Target, the antitoxin of a type II RES/Xre toxin-antitoxin system from an unclassified Thioalkalivibrio: MTTTTENATPNRPDQARTFRFDTQQARKRVTVYGLVAKMIGIETKARPIQGKDGPYAHIIETVRLGLPARSLEQIGQSYGIPRVTLVHLAGVSETTYKRRLSKNERLDPEASDRAYRVARIAALAETIFEDHGKAKRWMNTYNRVLEEVPINLLDTEAGTELVETVLHRIDHGVFS

Starting minibinder: PAQTREELKADLKALMIELAREGGEEMGAFHMDYLRIEQPQFYDAALEVAEENRGMFERIIERVARARQ

Predicted complex (target, then binder):
């Protein structure tokens, strides 16, 4: 008995891309999200309430509920951001901020979304530089490419995107 | 260079173990969200790894949770 296997020529679609999973990139992205979660007051030991949504949903829920004012204060202390700058970045009056701090209250959603921008950039810088002191120094030092001190650009979404772009350029070789 | 599915799943498994050991259930959830949103071409393979190794991941997560008491 002959076992003739005439393989049909596979009708292979023309593949333009080869995908390769980059474990280092993935690890760094997950690390940034973990740092953001810690900065905005999500308990790292907290269990999911519903279990259907991932951590992005928890970040969104936390911003909508309002970040604890103390979380923003801790970010400022950690990265050496003066109180006057911190309240400007969040778009909250110093009087309102001090009251919410003293009563252990949350920021409103608008201030919380702006505070989230600060947290995200700080976490990104921390992960890229792999050194808290370098990240803190970079954020507070005049940057020639930006023509500004990076932290001062975080008061707008456009400024935040510019800072983020420069950070990714610095990290170019680290993620590849 | 092309990566076989078995090579992909091995890489995913190794990383998922590291993340579970480092940050328990929460770090694992961030990783799954990252794949789902930013790297969707790898998401189904990661789900397979999670299903195929459910007992191992549950034990790692439990050990991390006990260590954090």
């Amino acid at each position: 008995m002959t076992t003739t296997t005439e393989n049909a020529t596979p009708n292979r679609p023309d593949q333009a891309r080869t995908f390769r999973f980059d474990t280092q990139q993935a690890r760094k992205r997950v690390t940034v999200y973990g740092l953001v979660a810690k900065m905005i007051g999500i308990e790292t030991k907290a269990r999911p309430i519903q279990g259907k949504d991932g951590p992005y949903a928890h970040i969104i829920e936390t911003v909508r509920l309002g970040l604890p004012a103390r979380s923003l204060e801790q970010i400022g202390q950690s990265y050496g951001i003066p109180r006057v700058t911190l309240v400007h970045l969040a778009g909250v009056s110093e009087t309102t901020y001090k009251r919410r701090l003293s009563k252990n209250e949350r920021l409103d959603p608008e201030a919380s979304d702006r505070a989230y921008r600060v947290a995200r950039i700080a976490a990104l810088a921390e992960t890229i530089f792999e050194d808290h002191g370098k990240a803190k120094r970079w954020m507070n030092t005049y940057n020639r490419v930006l023509e500004e001190v990076p932290i001062n650009l975080l008061d707008t979404e456009a400024g935040t995107e510019l800072v983020e772009t420069v950070l990714h350029r610095i990290d170019h070789g680290v993620f590849s | 260079p092309a990566q076989t599915r078995e090579e992909l799943k091995a890489d995913l498994k190794a990383l998922m173990i590291e993340l579970a050991r480092e940050g328990g259930e929460e770090m694992g959830a961030f990783h799954m969200d990252y794949l789902r949103i930013e790297q969707p071409q790898f998401y189904d393979a990661a789900l397979e790894v999670a299903e195929e190794n459910r007992g191992m991941f549950e034990r790692i997560i439990e050990r991390v949770a006990r260590a954090r008491q």

The site on the target comprises a loop bearing Phe19, Arg20 and Phe21, a helical face from Thr23 to Ala37, and neighboring patches around Thr44 and Pro55/Tyr56. The binder has three helices and carries every mutation. All structures and binding outcomes here are computed, and none has been tested experimentally. Each mutant is compared with the parent sequence, the best design up to that point.

## Mutant 1

Problem: What does E26S/D33F do to the binder's second helix?

Solution: It is predicted to bind worse. Ser26 loses the contact Glu26 makes with target Thr44. Phe33 still lies against target Pro55 and Tyr56 but cannot keep aspartate's hydrogen bond to the Tyr56 backbone. Binder Ile37 and Glu38 also lose hold of Tyr56, suggesting that this whole edge loosens.

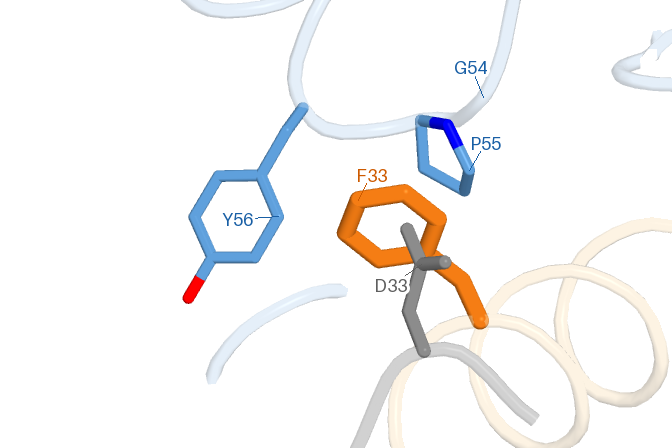
D33F beside target Gly54, Pro55 and Tyr56, with the old side chain gray, the new one orange and target residues blue. Dashes in these pictures mark polar contacts in a single prediction; the text counts only contacts that most of the models share.

## Mutant 2

Problem: How does D11Y/L19Q/E38Y fare?

Solution: Affinity is expected to drop sharply, and no reliable pose emerges. In the parent sequence, Asp11 touches target Thr23, Leu19 covers target Val30, and Glu38 pairs with target Arg29 while hydrogen bonding to Tyr33 and Tyr56. Removing that charge and making a hydrophobic contact polar could both be costly.

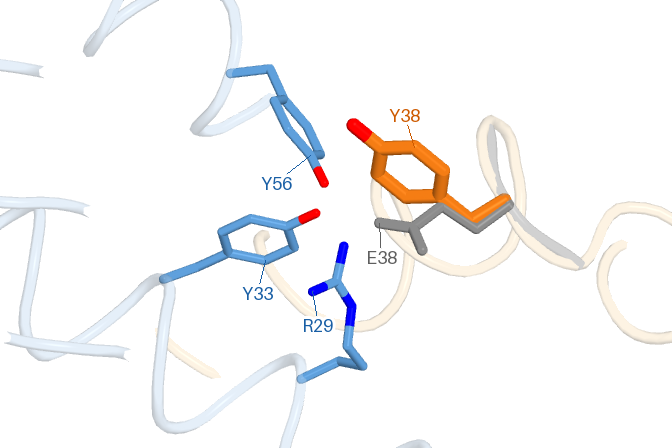
E38Y, overlaid on the parent's pose, with target Arg29, Tyr33 and Tyr56.

## Mutant 3

Problem: What follows from Q3I/F30Y?

Solution: The mutant is predicted to bind worse. In the N-terminal loop, Ile3 trades glutamine's hydrogen bond to the target Phe21 backbone for a backbone bond with Thr18. Tyr30 keeps target Tyr33 and Gly34 and gains Val30, but loses Ala37 and Pro55. Its hydroxyl may suit this largely nonpolar surface poorly.

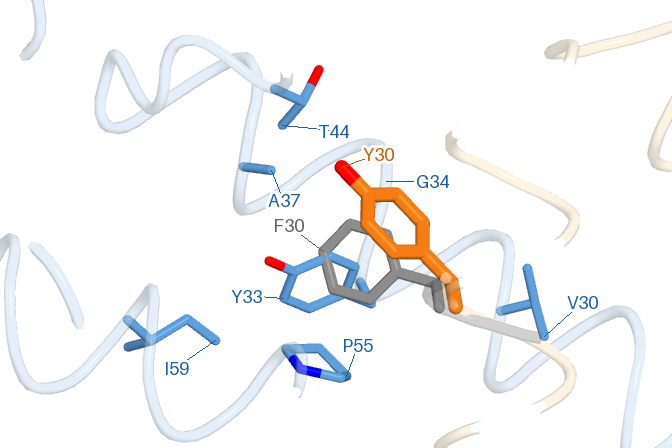
F30Y among target residues including Val30, Tyr33, Gly34, Ala37 and Pro55.

## Mutant 4

Problem: How does L15Y/E26M/R68E affect binding?

Solution: It is expected to reduce affinity greatly. Tyr15, in the first helix, keeps leucine's contacts with target Phe21, Thr23 and Arg27 and adds a hydrogen bond to the Ala26 backbone. Met26 reaches target Ala46 as well as Thr44, and position 68 has no stable contact either way. However, the second helix loses contacts with target Val30, Gly54 and Tyr56, perhaps because the bulky tyrosine disturbs its fit.

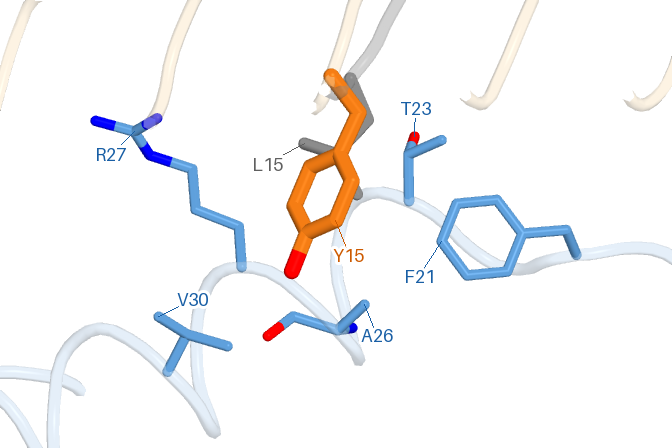
L15Y with target Phe21, Thr23, Ala26, Arg27 and Val30.

## Mutant 5

Problem: What happens with A2K/L35E?

Solution: Binding is predicted to be far worse, with no dependable pose. Ala2 only grazes target Arg20 in the parent sequence, whereas Leu35 rests on target Phe21. A carboxylate beside that hydrophobic ring is a plausible cause, though lysine near Arg20 may also contribute.

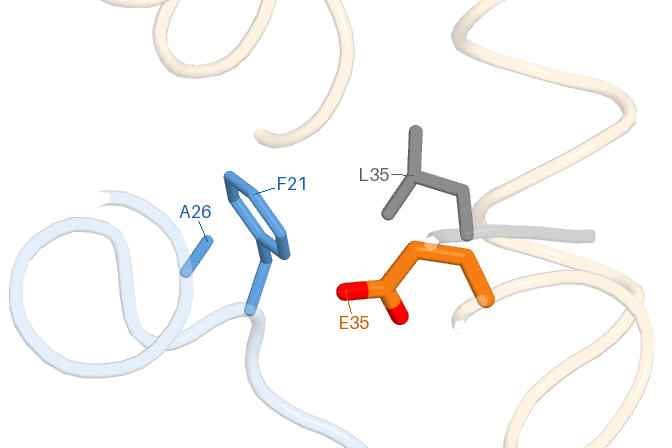
L35E, overlaid on the parent's pose, with target Phe21 and Ala26.

## Mutant 6

Problem: What is the effect of D11L/L35I?

Solution: The pair is expected to reduce affinity. Asp11's contact with target Thr23 gives way to a faint leucine contact with Thr23 and Phe21, and Ile35 only brushes the Phe21 ring that Leu35 covers. Binder Ala29 also moves from target Pro55 to Ile49. Hydrophobicity seems of little use without a matching shape.

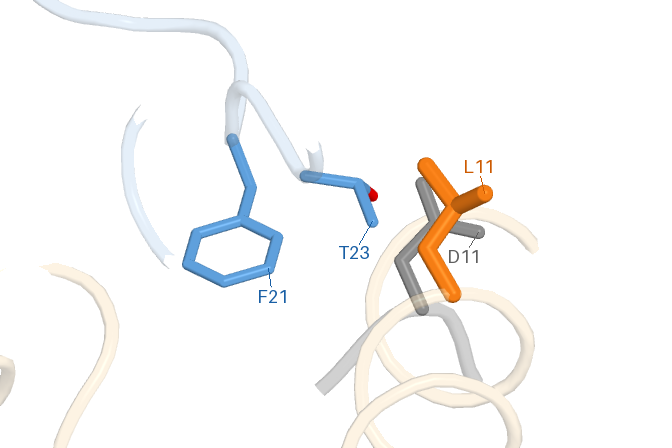
D11L beside target Phe21 and Thr23.

## Mutant 7

Problem: How does A29L/F30L compare with the parent sequence?

Solution: It is predicted to bind about equally well, and the parent stays. Leu29 adds target Ile49 to its Pro55 contact, while the smaller Leu30 keeps target Tyr33 and Pro55 but gives up Gly34 and Ala37. Gains and losses may cancel.

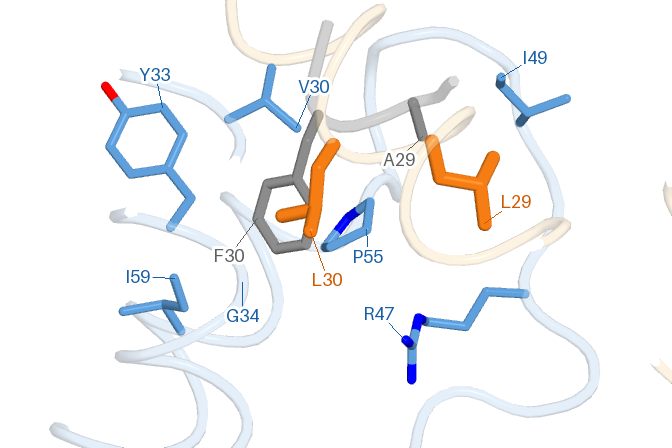
A29L/F30L with target residues including Tyr33, Gly34, Ile49 and Pro55.

## Mutant 8

Problem: What does L15M/R68G change?

Solution: This mutant is predicted to bind worse. Met15 retains target Phe21 and Arg27 and exchanges Thr23 for Ala26, while position 68 remains without a lasting contact. So small a change explains little, though methionine's flexibility or glycine's weak helix propensity could matter.

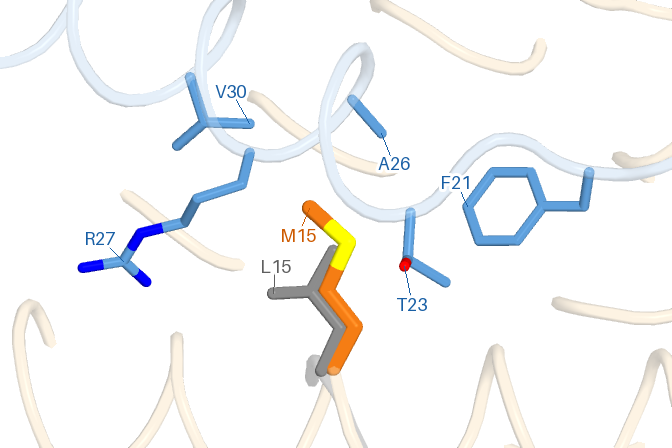
L15M with target Phe21, Thr23, Ala26, Arg27 and Val30.

## Mutant 9

Problem: What comes of E26L/G28L?

Solution: It is expected to enhance affinity and becomes the parent sequence. Where Glu26 leans on target Thr44, Leu26 lightly touches Ala37, Ile42, Thr44 and Pro55, a mostly nonpolar patch. Binder Phe30 gains target Tyr56, although Glu38 loses its hydrogen bond to it. Leu28 makes no regular contact, but replacing glycine may steady the second helix.

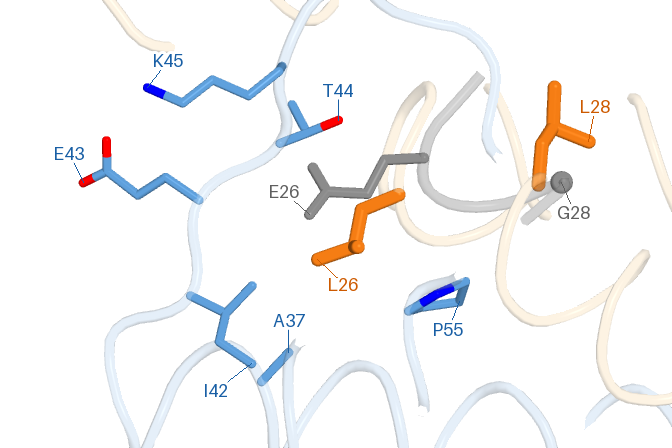
E26L/G28L with target residues including Ala37, Ile42, Thr44 and Pro55.

## Mutant 10

Problem: How does the new parent respond to L15I/Y34Q?

Solution: It is predicted to bind much worse, and the pose moves. Ile15 keeps leucine's contacts with target Phe21 and Arg27, but Gln34 holds only Arg29, whereas Tyr34 also covers target Ala26. Binder Phe30 slips off target Gly34, Ala37 and Ile59. The tyrosine ring may help seat the helix, though isoleucine's branching could also be responsible.

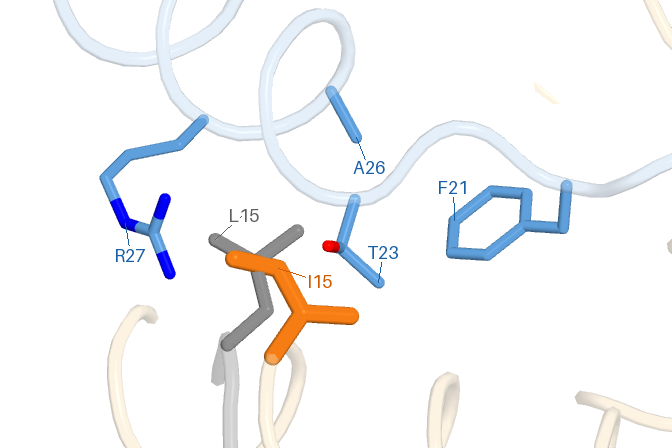
L15I with target Phe21, Thr23, Ala26 and Arg27.

## Mutant 11

Problem: What is the result of F30N/E38R?

Solution: A large reduction in affinity is expected, and the complex has no trustworthy pose. Asparagine replaces a ring that spans target Tyr33, Gly34, Ala37, Pro55, Tyr56 and Ile59. Arginine puts a positive charge where Glu38 pairs with target Arg29. Either mismatch could suffice.

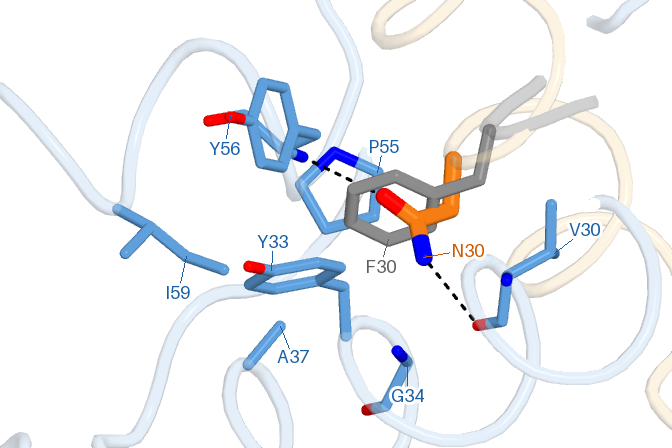
F30N with target residues including Tyr33, Gly34, Ala37, Pro55, Tyr56 and Ile59.

## Mutant 12

Problem: Where does D33N/Q41F leave the design?

Solution: Predicted binding is worse. Asn33 keeps target Gly54 and Pro55 but loses Tyr56, and Phe41 drops glutamine's slight contact with target Thr18. New hydrogen bonds from binder Glu38 to target Tyr33 and from binder Arg68 to target Thr44 apparently do not compensate. As in mutant 1, aspartate may be the better fit beside Tyr56.

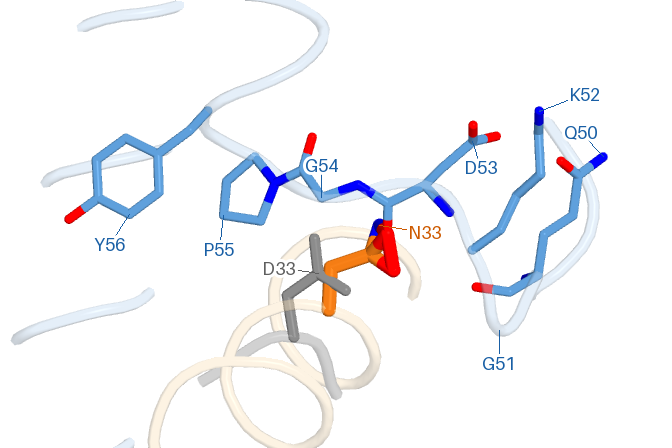
D33N beside the target stretch from Gln50 to Tyr56.

## Mutant 13

Problem: What does L15Q/E25D/F42Y do?

Solution: It is predicted to bind far worse and has no convincing pose. In the parent sequence, Leu15 meets target Phe21 and Arg27, Glu25 meets Ala46, and the third helix's Phe42 lies along target Phe19, Arg20 and Phe21. Adding polar groups at two contacts with Phe21 probably matters more than shortening residue 25.

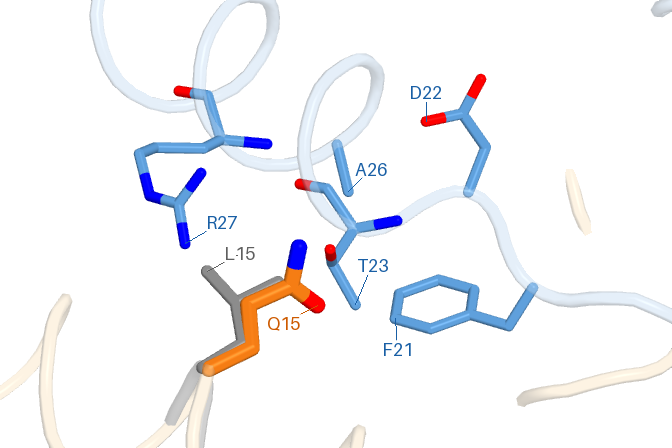
L15Q, overlaid on the parent's pose, with target residues including Phe21, Thr23 and Arg27.

## Mutant 14

Problem: How does Q3E/D11E perform?

Solution: These mutations are expected to reduce affinity substantially. Glu3 loses both glutamine's contact with target Arg20 and its hydrogen bond to the Phe21 backbone, and binder Pro1 releases Arg20. Glu11 merely skims target Arg20, Phe21 and Thr23 in place of aspartate's firmer Thr23 contact. Glutamine can donate a hydrogen bond and glutamate normally cannot, which may explain the loosened N-terminus.

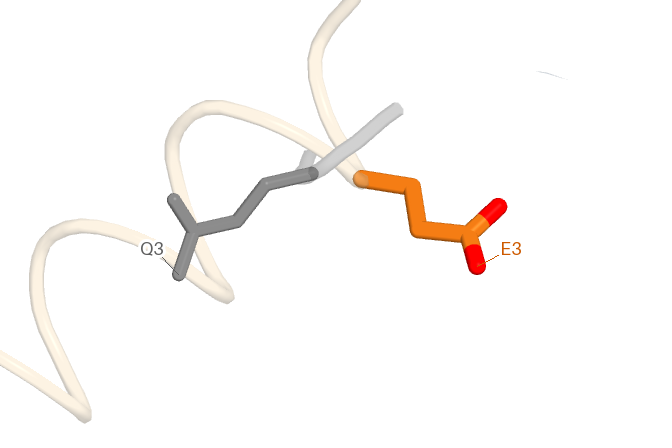
Q3E, with the parent overlaid on the new pose and no target residue near enough to draw.

## Mutant 15

Problem: What happens with R21E/H31F/I37F?

Solution: The mutant is predicted to bind better and takes over as the parent sequence. Phe31 extends histidine's contact with target Val30 to Phe21, although binder Leu35 leaves that ring. Phe37 replaces isoleucine against target Tyr56, and binder Glu38 regains its hydrogen bond there. Binder position 21 stays clear of the target. The two new rings plausibly suit their aromatic partners, but their effects cannot be separated.

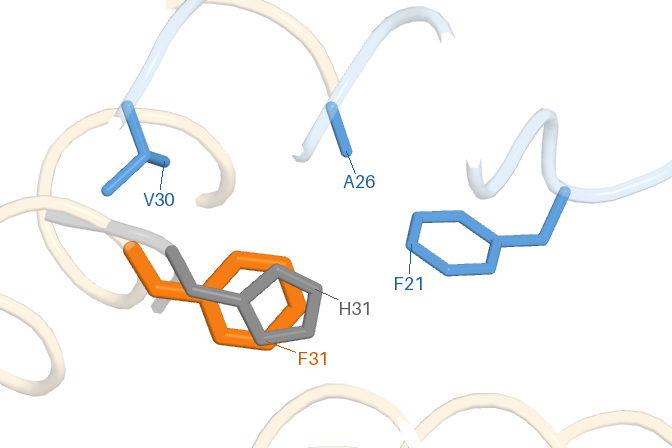
H31F with target Phe21, Ala26 and Val30.

## Mutant 16

Problem: What is the effect of F30L/I60L?

Solution: It is expected to enhance affinity, and both mutations are carried forward. Leu30 keeps target Tyr33, Pro55 and Tyr56 but gives up Gly34, Ala37 and Ile59, and neither residue at position 60 engages the target. The contacts do not explain the gain. F30L also appears in the neutral mutant 7, so the surrounding sequence or Leu60 may matter.

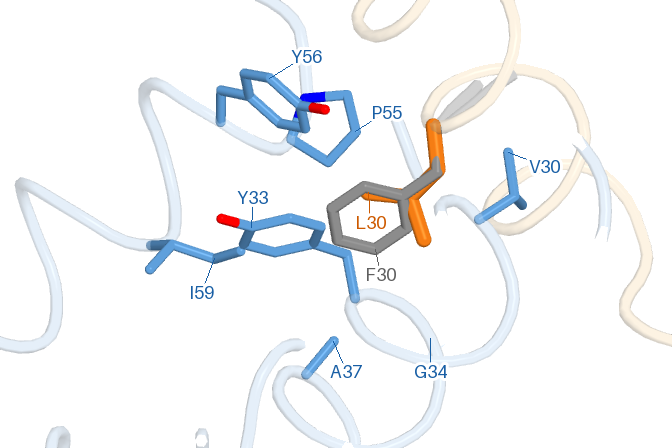
F30L with target residues including Tyr33, Gly34, Ala37, Pro55 and Tyr56.

## Mutant 17

Problem: How does P1M/Q3R compare?

Solution: Predicted affinity is essentially unchanged, so the parent sequence stays. Met1 loses proline's backbone hydrogen bond to target Arg20, and Arg3 exchanges glutamine's contacts with Arg20 and Phe21 for a backbone bond with target Phe19. Binder Leu8 gains Phe19 and Leu35 regains Phe21, possibly offsetting the losses.

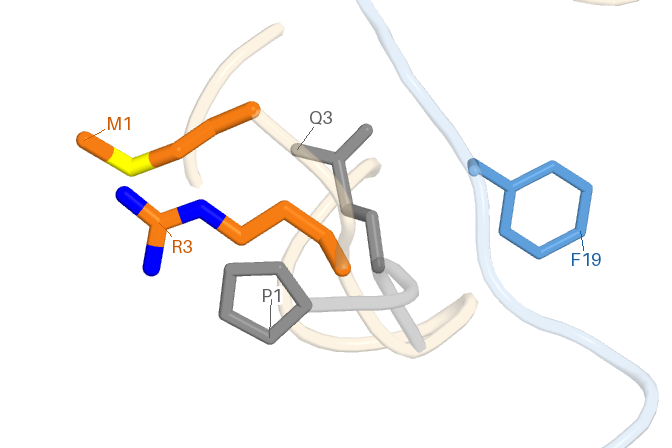
P1M/Q3R near target Phe19, with the parent overlaid on the new pose.

## What the target wants

The best design is mutant 16, which carries R21E/E26L/G28L/F30L/H31F/I37F/I60L and is predicted to bind far better than the starting binder.

Final sequence: PAQTREELKADLKALMIELAEEGGELMLALFMDYLRFEQPQFYDAALEVAEENRGMFERLIERVARARQ

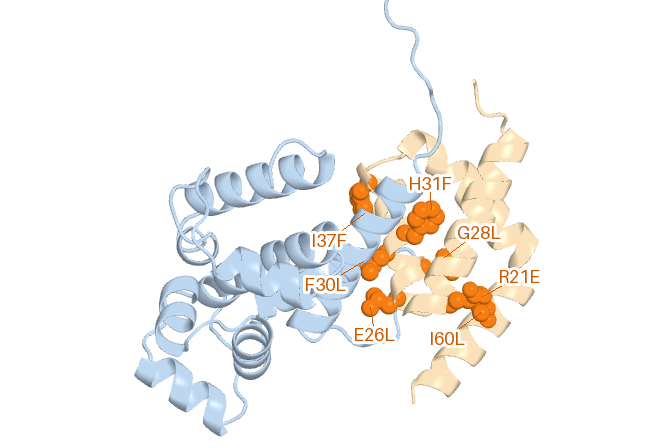
The final complex, with the target pale blue, the binder pale orange and side chains that differ from the start as orange spheres.

The predictions favor hydrophobic cover for target Phe21 and Val30, supplied by binder Leu8, Leu12, Leu15, Leu19, Met27, Phe31, Tyr34 and Phe42. Around target Tyr33, Pro55 and Tyr56, they favor leucine at binder position 26, leucine or phenylalanine at 30, and phenylalanine at 37.

Polar residues in the binder have specific partners: Glu18 and Glu38 pair with target Arg27 and Arg29, while Gln3 and Asp33 hydrogen bond to the backbones of target Phe21 and Tyr56.

The predictions argue against replacing binder Leu15, Asp33, Tyr34 or Glu38, adding polar groups at 19, 30, 35 or 42, and placing glutamate at 3. Every mutant combines several mutations, so these preferences remain inferences.